The binder covers a largely helical surface of its target, the lysozyme inhibitor LprI-like N-terminal domain-containing protein from Gammaproteobacteria. This surface comprises a leucine-rich helix face flanked by basic residues, a stretch rich in aromatic side chains, and a short loop that offers its backbone for hydrogen bonding. All structures and effects on binding are computed, not measured.

Target sequence: MESVFKAVCVAALLATGVAHADVGREEGLDEAVRQFAAKVEAEWQQCLKNPNTRTTKDSDLCLLSMVRASNERVEEKYQEKMVTAQHMAEHPDSFATYETVPSLLKDSQALWKQYVKADCDGIYAESAAGTARSGYALFCRYKHALHRLRALDEWL

Starting binder: SEARRRRAALLGLPPGQGDGPELTPQDREDMKLLAKLLKEWKANNPEKKDEQSLIDFLFRVSKQYPDADFDLAYAFVLFN

Computed backbone of the complex, before any changes:
């Protein structure tokens, strides 16, 4: 009976952990992005287990760390793609110029940032009655960062 | 809705508490304090317009006010 209860509790924790830790697979992300997501989500879960994580703010600081890490990864990948875009623009071939690729990538990134703010502010606003709204809006930013990483992988 | 249930589950909220507990009067006072601190920080750092700078600010003020239960996403709403 105790062993069965422990097995049920472990299965329930794993199912909950899978729901939290498997955003990458549920969102249709590529393998590199899924590996990044698994790493930062594990850090998030460890942060939530810290005895000092007691208030809504404390748990949201865990999410904020994850948002920071994913935004840094997006910026890093964006800069890598920009280097490639600039090299293409400087080396036309006999059938094409690539002069606009850097400016289009720059515009894509700027519009993405604006879209994310609007979308996550919307999530915040629709949840306005409760204290979960902060976590929802922060998690919204994280999910968008993962999707942006995959989208940038489609570039160049 | 189904999207709200998925969202709640990802954050570990019970199915019957979609948006979590209601804001208290103290929560609202903590929001006012955060807004004031953000306004002052923006005035003193007009060049800092990126979200990573905002995140750094939020970590700092959270340490400076350990007893305040700041709504951290509210700062993102205000930040433009």
């Amino acid at each position: 009976m105790e062993s069965v209860f422990k097995a049920v509790c472990v299965a329930a924790l794993l199912a909950t952990g899978v729901a939290h830790a498997d955003v990458g697979r549920e969102e249709g992300l590529d393998e590199a992005v899924r590996q990044f997501a698994a790493k930062v989500e594990a850090e998030w879960q460890q942060c939530l287990k810290n005895p000092n994580t007691r208030t809504t703010k404390d748990s949201d600081l865990c999410l904020l760390s994850m948002v920071r890490a994913s935004n840094e990864r997006v910026e890093e990948k964006y800069q890598e793609k920009m280097v490639t875009a600039q090299h293409m623009a400087e080396h036309p071939d006999s059938f094409a110029t690539y002069e606009t690729v850097p400016s289009l990538l720059k515009d894509s990134q700027a519009l993405w940032k604006q879209y994310v703010k609007a979308d996550c502010d919307g999530i915040y606003a629709e949840s306005a009655a409760g204290t979960a709204r902060s976590g929802y809006a922060l998690f919204c930013r994280y999910k968008h960062a993962l999707h942006r990483l995959r989208a940038l992988d489609e570039w160049l | 809705s189904e999207a709200r249930r998925r969202r709640a589950a990802l954050l570990g909220l019970p199915p019957g508490q979609g948006d979590g507990p209601e804001l208290t009067p103290q929560d609202r006072e903590d929001m006012k304090l955060l807004a004031k601190l953000l306004k002052e920080w923006k005035a003193n750092n007009p060049e800092k317009k990126d979200e990573q700078s905002l995140i750094d600010f939020l970590f700092r003020v959270s340490k400076q006010y350990p007893d305040a239960d700041f709504d951290l996403a509210y700062a993102f709403v205000l930040f433009n």

Each candidate is built from and compared with the template, the best design so far, which is initially the starting binder.

## Candidate 1: L72F

L72F makes the binder less likely to bind, by the model. In helix 4, leucine lies against target K57, D60 and L61, with its backbone hydrogen-bonded to target S134. Phenylalanine keeps the packing but loses that bond, and binder S62 and F70 stop packing against K57. The ring is probably too bulky here, and leucine stays.

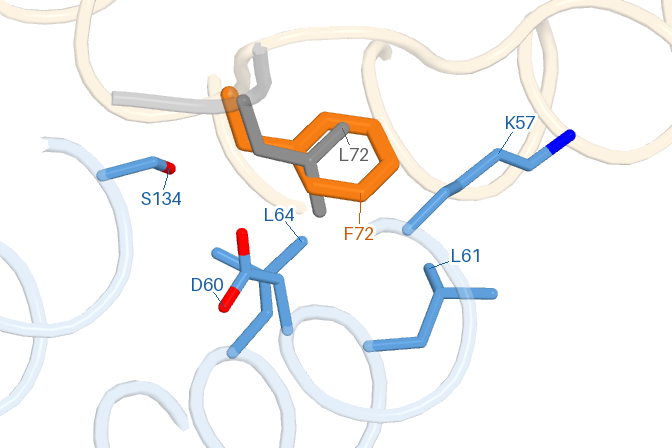
L72F beside target K57, D60, L61 and S134, with the old side chain gray, the new one orange and target residues blue. These views use one predicted model apiece and draw its polar contacts as dashes; the discussion ignores those that don't recur across predictions.

## Candidate 2: S62A

With S62A, predicted binding is about as likely as before. Either residue at this helix 3 position touches target K57 and L61 and bonds to K57 through its backbone, so the hydroxyl appears dispensable. The template is unchanged.

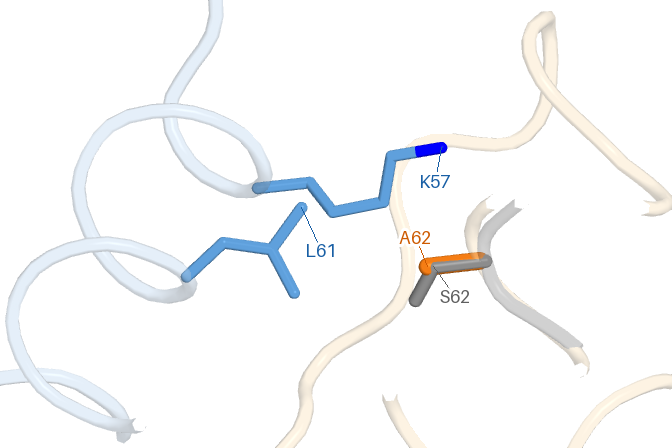
S62A with target K57 and L61.

## Candidate 3: A68L

The model rates A68L less likely to bind, and it is dropped. This loop residue keeps its backbone bond to target K57, but the pose shifts. Binder E51 gains a salt bridge to target K117, while helix 1 loses contacts with target I123, E126 and F139. Accommodating leucine may come at the expense of distant contacts.

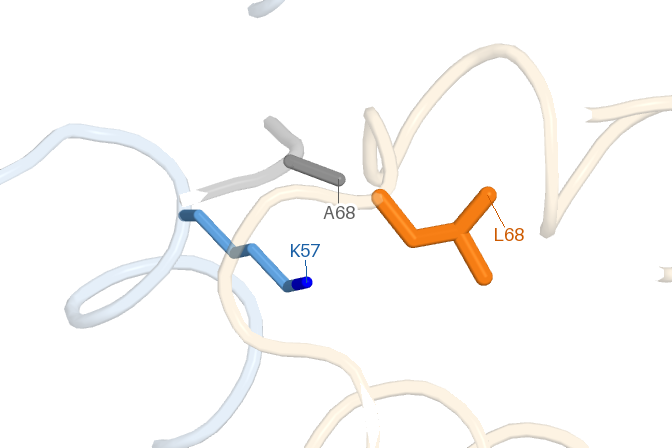
A68L next to target K57.

## Candidate 4: A9R

A9R leaves the modelled chance of binding about level and is not kept. The helix 1 alanine only grazes target H20, and arginine finds no lasting partner, suggesting that the position contributes little to the interface.

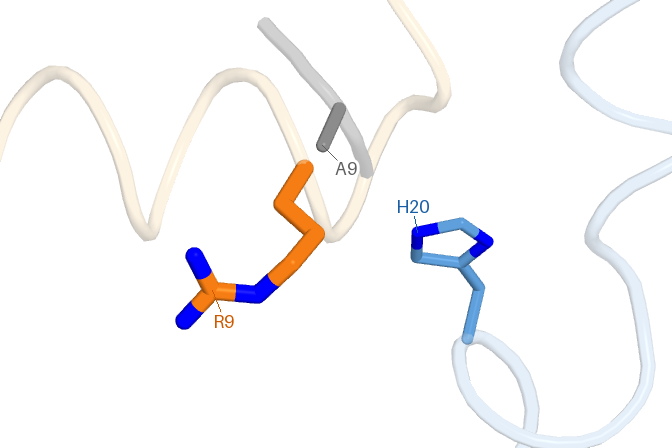
A9R and target H20.

## Candidate 5: R7Y

R7Y is about as likely to bind as the template, by the model. In helix 1, arginine rests against target I123 and Y136 and forms a salt bridge with E126. Tyrosine contacts target L63, G135, Y136 and F139, so new packing plausibly offsets the lost charge pair. Arginine remains.

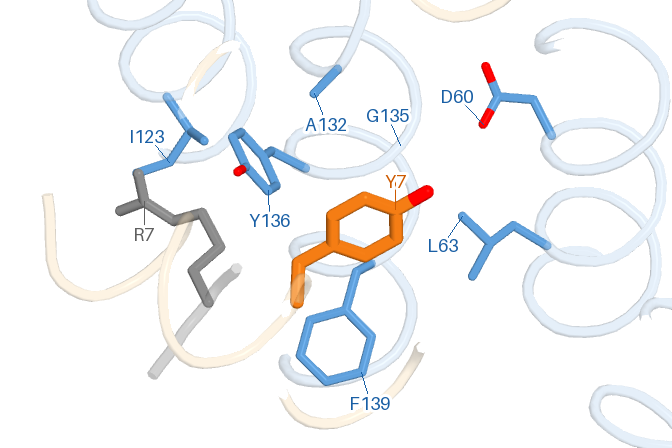
R7Y among target L63, I123, G135, Y136 and F139.

## Candidate 6: A73T

The predicted likelihood of binding holds steady with A73T. Threonine keeps this helix 4 position's contacts with target Y124 and S134, reaches A137 and adds hydrogen bonds to S134. However, binder D71 and L72 lose their own bonds to that serine, which may cancel the gain. The template keeps alanine.

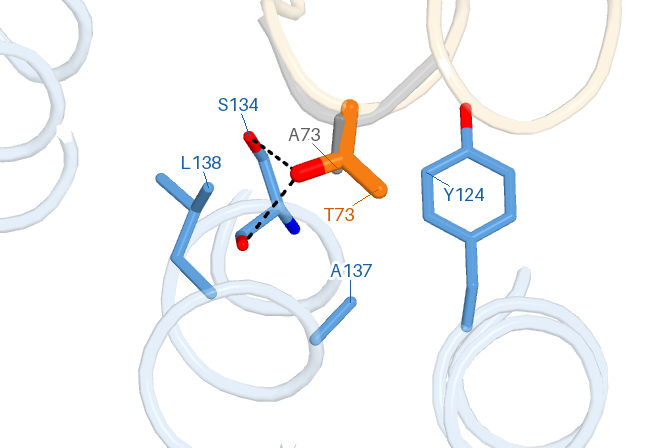
A73T with target Y124, S134, A137 and L138.

## Candidate 7: G18Y

G18Y is neither more nor less likely to bind in the model, and is set aside. The loop backbone still hydrogen-bonds to target Y136, and the ring adds no contact. Binder R4 loses its bond to the backbone of target E126, at no evident cost.

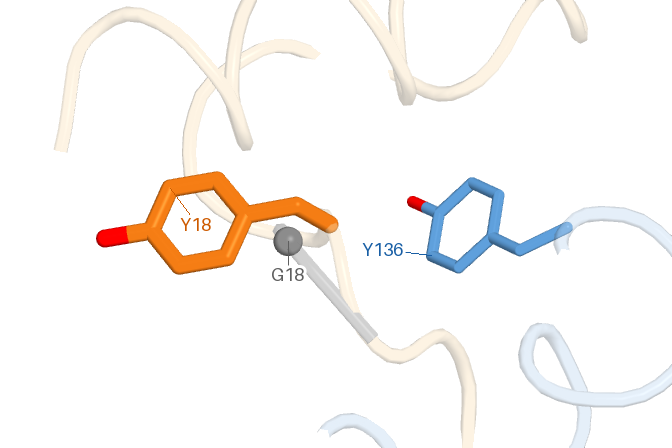
G18Y beside target Y136.

## Candidate 8: E22P and V77T

Together, E22P and V77T make the binder more likely to bind, by the model, and both enter the template. Loop position 22 still only skims the target near A129 and T131, while binder L23 gains contact with target G130. In helix 4, position 77 stays against target Y124, loses its backbone bond to K117 and now meets D121. Proline may stiffen the loop, and threonine may suit an acidic neighbour better than valine, but neither change is tested alone.

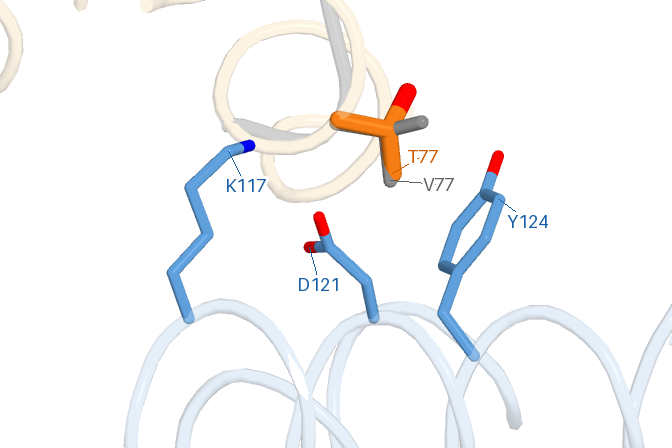
V77T with target K117, D121 and Y124.

## Candidate 9: D56L

By the model, D56L makes little difference to the chance of binding. The helix 3 aspartate forms a salt bridge with target R68, which leucine hardly reaches. The bridge seems to add little, as is common for charge pairs exposed to water. Aspartate stays.

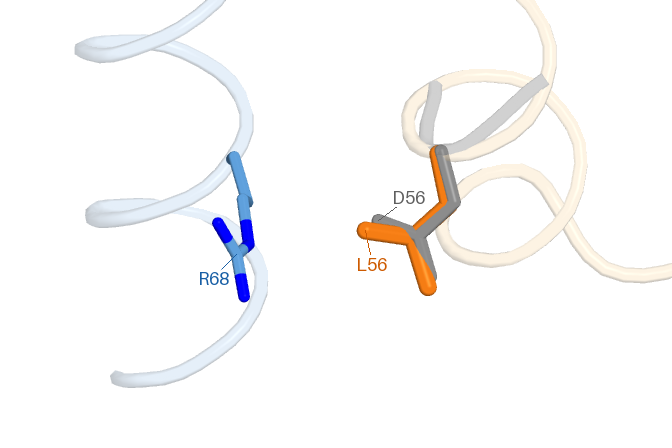
D56L near target R68.

## Candidate 10: G18E

G18E is more likely to bind, according to the model, and becomes the template. The loop's backbone bond to target Y136 persists, glutamate gains no partner, and binder D19 loses contact with target S127. These contacts do not explain the improvement. Since tyrosine was neutral here on the earlier template, simply replacing a flexible glycine is probably not enough.

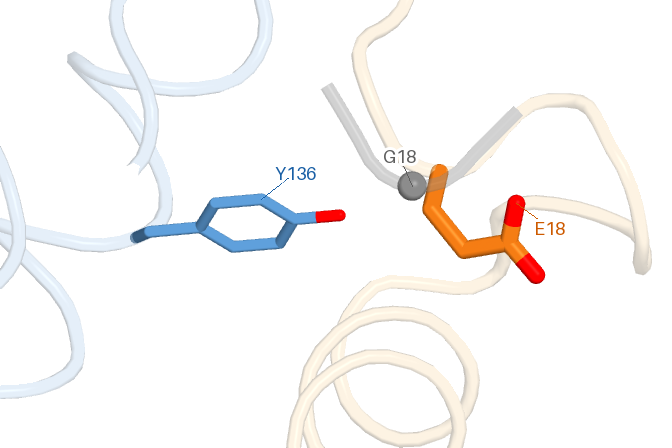
G18E beside target Y136.

## Candidate 11: R7W and A68D

Combining R7W and A68D leaves predicted binding about equally likely, and neither is retained. Tryptophan trades target I123 and the E126 salt bridge for F139, C140 and K143, while keeping Y136. Elsewhere, binder R6 pairs with target E26, and binder L11 reaches target L63. Aspartate preserves the backbone bond from position 68 to target K57. The changes could each be neutral or could offset one another.

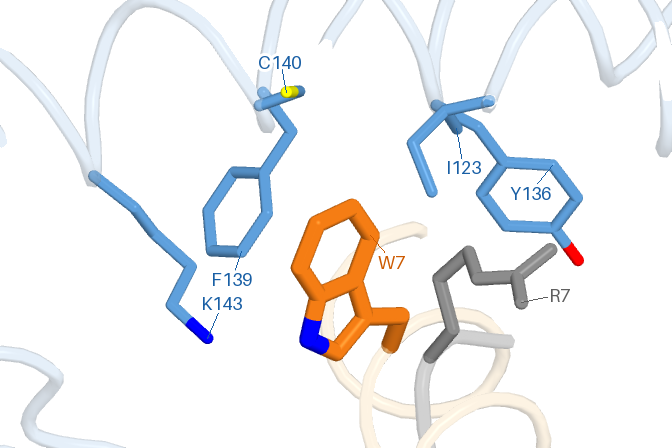
R7W with target I123, Y136, F139, C140 and K143, the old binder overlaid on the new pose.

## Candidate 12: L13V

The model finds L13V about as likely to bind as the template, which stands. Both side chains lean on target Y136 from the loop after helix 1, so a smaller hydrophobic residue apparently suffices.

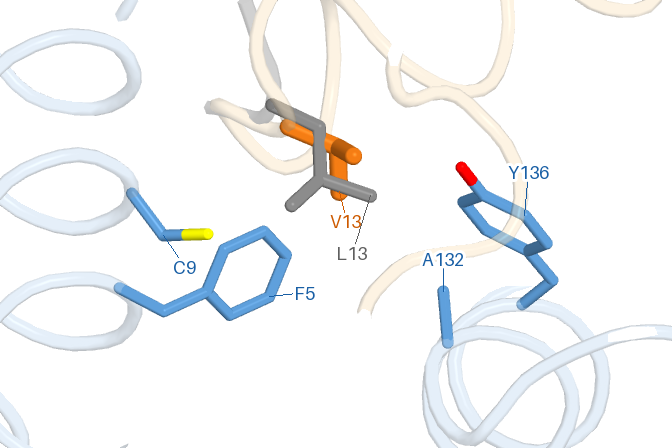
L13V with target F5, C9, A132 and Y136, the old binder overlaid on the new pose.

## Candidate 13: D56V

D56V has no clear effect on the computed likelihood of binding and is not adopted. The salt bridge to target R68 gives way to a marginal contact, while binder L11 gains target L63 and binder D71 bonds to target S134. As with leucine, the bridge looks expendable.

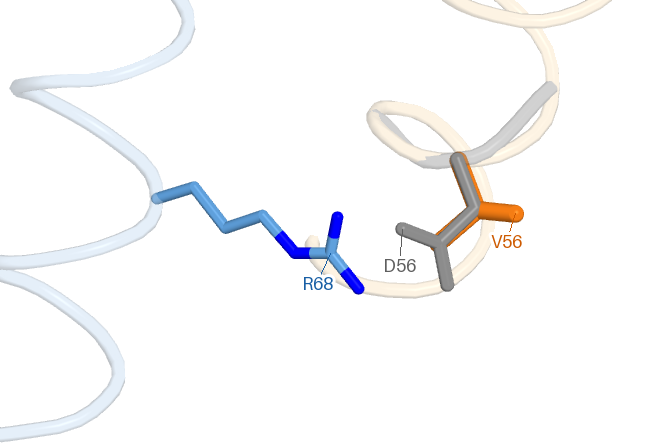
D56V near target R68.

## Candidate 14: D19I

With D19I, the binder is less likely to bind, by the model, so aspartate stays. Isoleucine maintains the loop's backbone pairing with target T131 and A132, still touches A129 and adds G130. Elsewhere, binder D71 bonds to target S134 and binder R7 loses target I123. The contacts give no clear cause, though a branched hydrophobic residue may suit this loop's shape or exposure poorly.

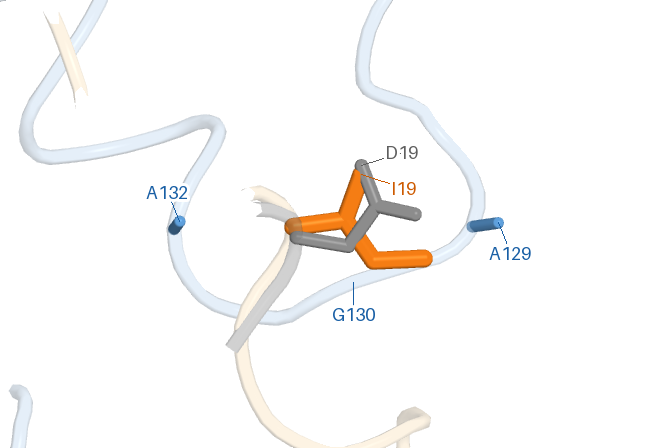
D19I with target A129, G130 and A132.

## Candidate 15: L58V

Binding is about as likely with L58V as without it, in the model. The shorter side chain still reaches target L64 from helix 3, apparently preserving enough hydrophobic contact. The template keeps leucine.

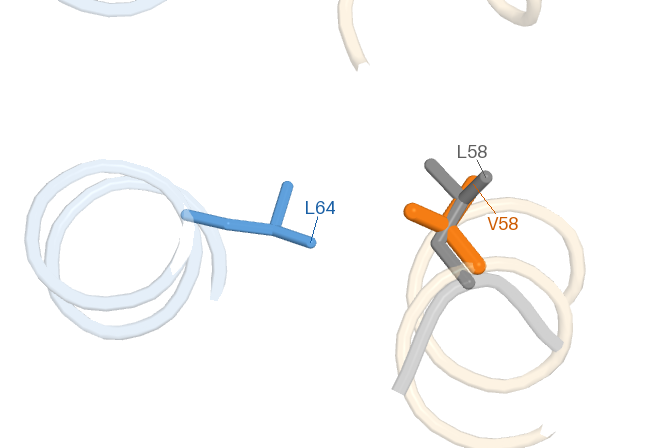
L58V against target L64.

## Candidate 16: Q52M

Q52M leaves the predicted chance of binding essentially unchanged. In helix 3, glutamine lies along target R68 and hydrogen-bonds to its backbone and to N71. Methionine loses those bonds but contacts target R68 and E72, and binder D71 gains a bond to target S134. The exchange seems even, and glutamine remains.

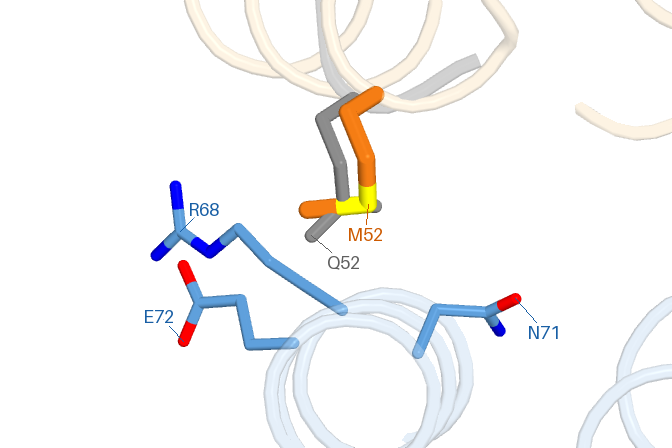
Q52M with target R68, N71 and E72.

## Candidate 17: Q52F

For Q52F, the model sees no real shift in how likely binding is. The ring gives up glutamine's hydrogen bonds and its contact with target R68, settling against target N71, E72 and E75. Packing again appears able to replace polar bonds here. The change is not kept.

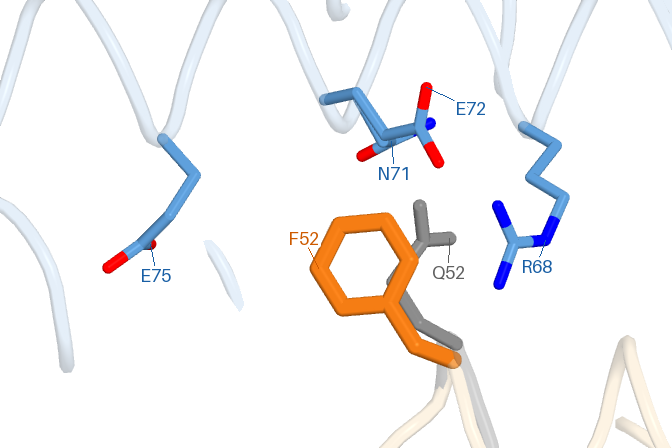
Q52F with target R68, N71, E72 and E75.

## Candidate 18: A73G

A73G roughly matches the template's modelled likelihood of binding, and alanine stays. Removing the methyl group ends the packing against target Y124 and S134 but spares the backbone bond to S134. With threonine also tolerated, that bond may matter more than the side chain.

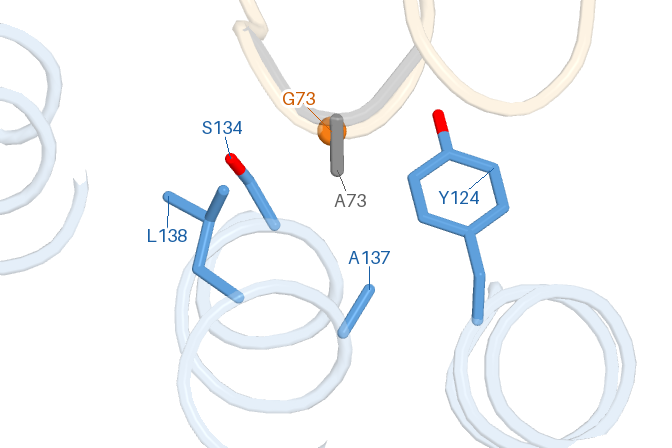
A73G with target Y124, S134, A137 and L138.

## Candidate 19: L10E

The model rates L10E more likely to bind, and the change is kept. In helix 1, leucine contacts target F139. Glutamate retains that contact and also lies against target K143, forming a salt bridge, while binder L11 gains target L63. Glutamate probably suits this edge of the hydrophobic patch because its methylene groups cover the ring while its carboxylate meets the lysine.

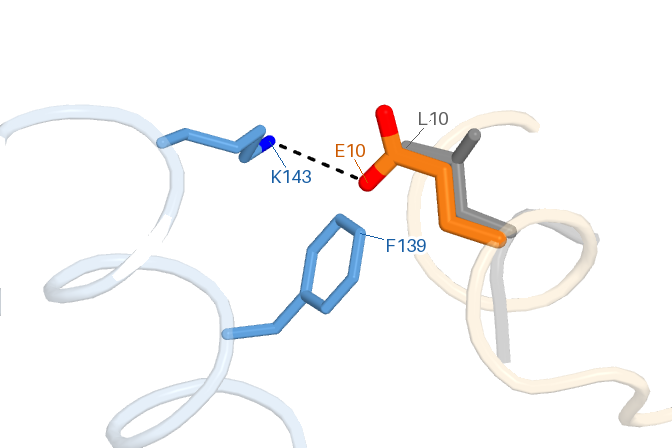
L10E with target F139 and K143.

## What the target favors

The best design carries L10E, G18E, E22P and V77T, and by the model it is far more likely to bind than the starting binder.

Final binder: SEARRRRAAELGLPPGQEDGPPLTPQDREDMKLLAKLLKEWKANNPEKKDEQSLIDFLFRVSKQYPDADFDLAYAFTLFN

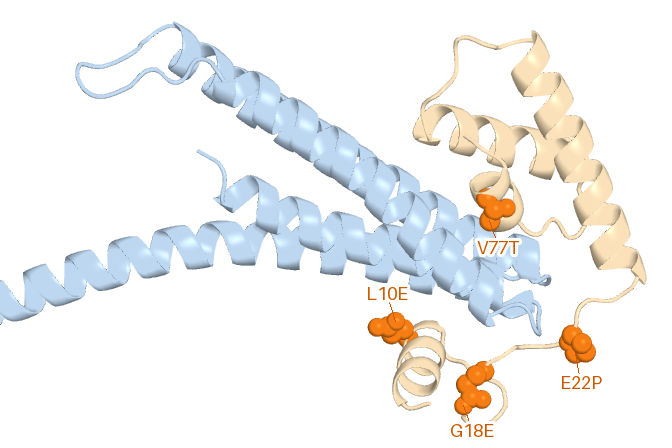
The final complex, with the target pale blue, the binder pale orange and side chains that differ from the start as orange spheres.

The predictions favor a binder that covers both hydrophobic regions of the site. Binder L11 and L13 meet the aromatic patch around target Y136, while binder I55, L58, F59, L72 and F76 cover target L61 and L64. Backbone hydrogen bonds tie binder positions 19 and 21 to the target around T131, and positions 62, 65 and 68 to target K57. Several of these positions, including 11, 55, 59 and 76, are never varied, so their importance is inferred from the modelled structure.

Around this core, the predictions favor glutamate at binder position 10, facing target K143, glutamate at 18, and proline at 22 together with threonine at 77. Binder positions 7, 9, 13, 52, 56, 58, 62 and 73 tolerate the alternatives tried, and new contacts there bring no predicted gain. The changes to avoid put bulkier hydrophobic residues where the binder's backbone bonds to the target: the model prefers leucine to phenylalanine at 72, alanine to leucine at 68, and aspartate to isoleucine at 19.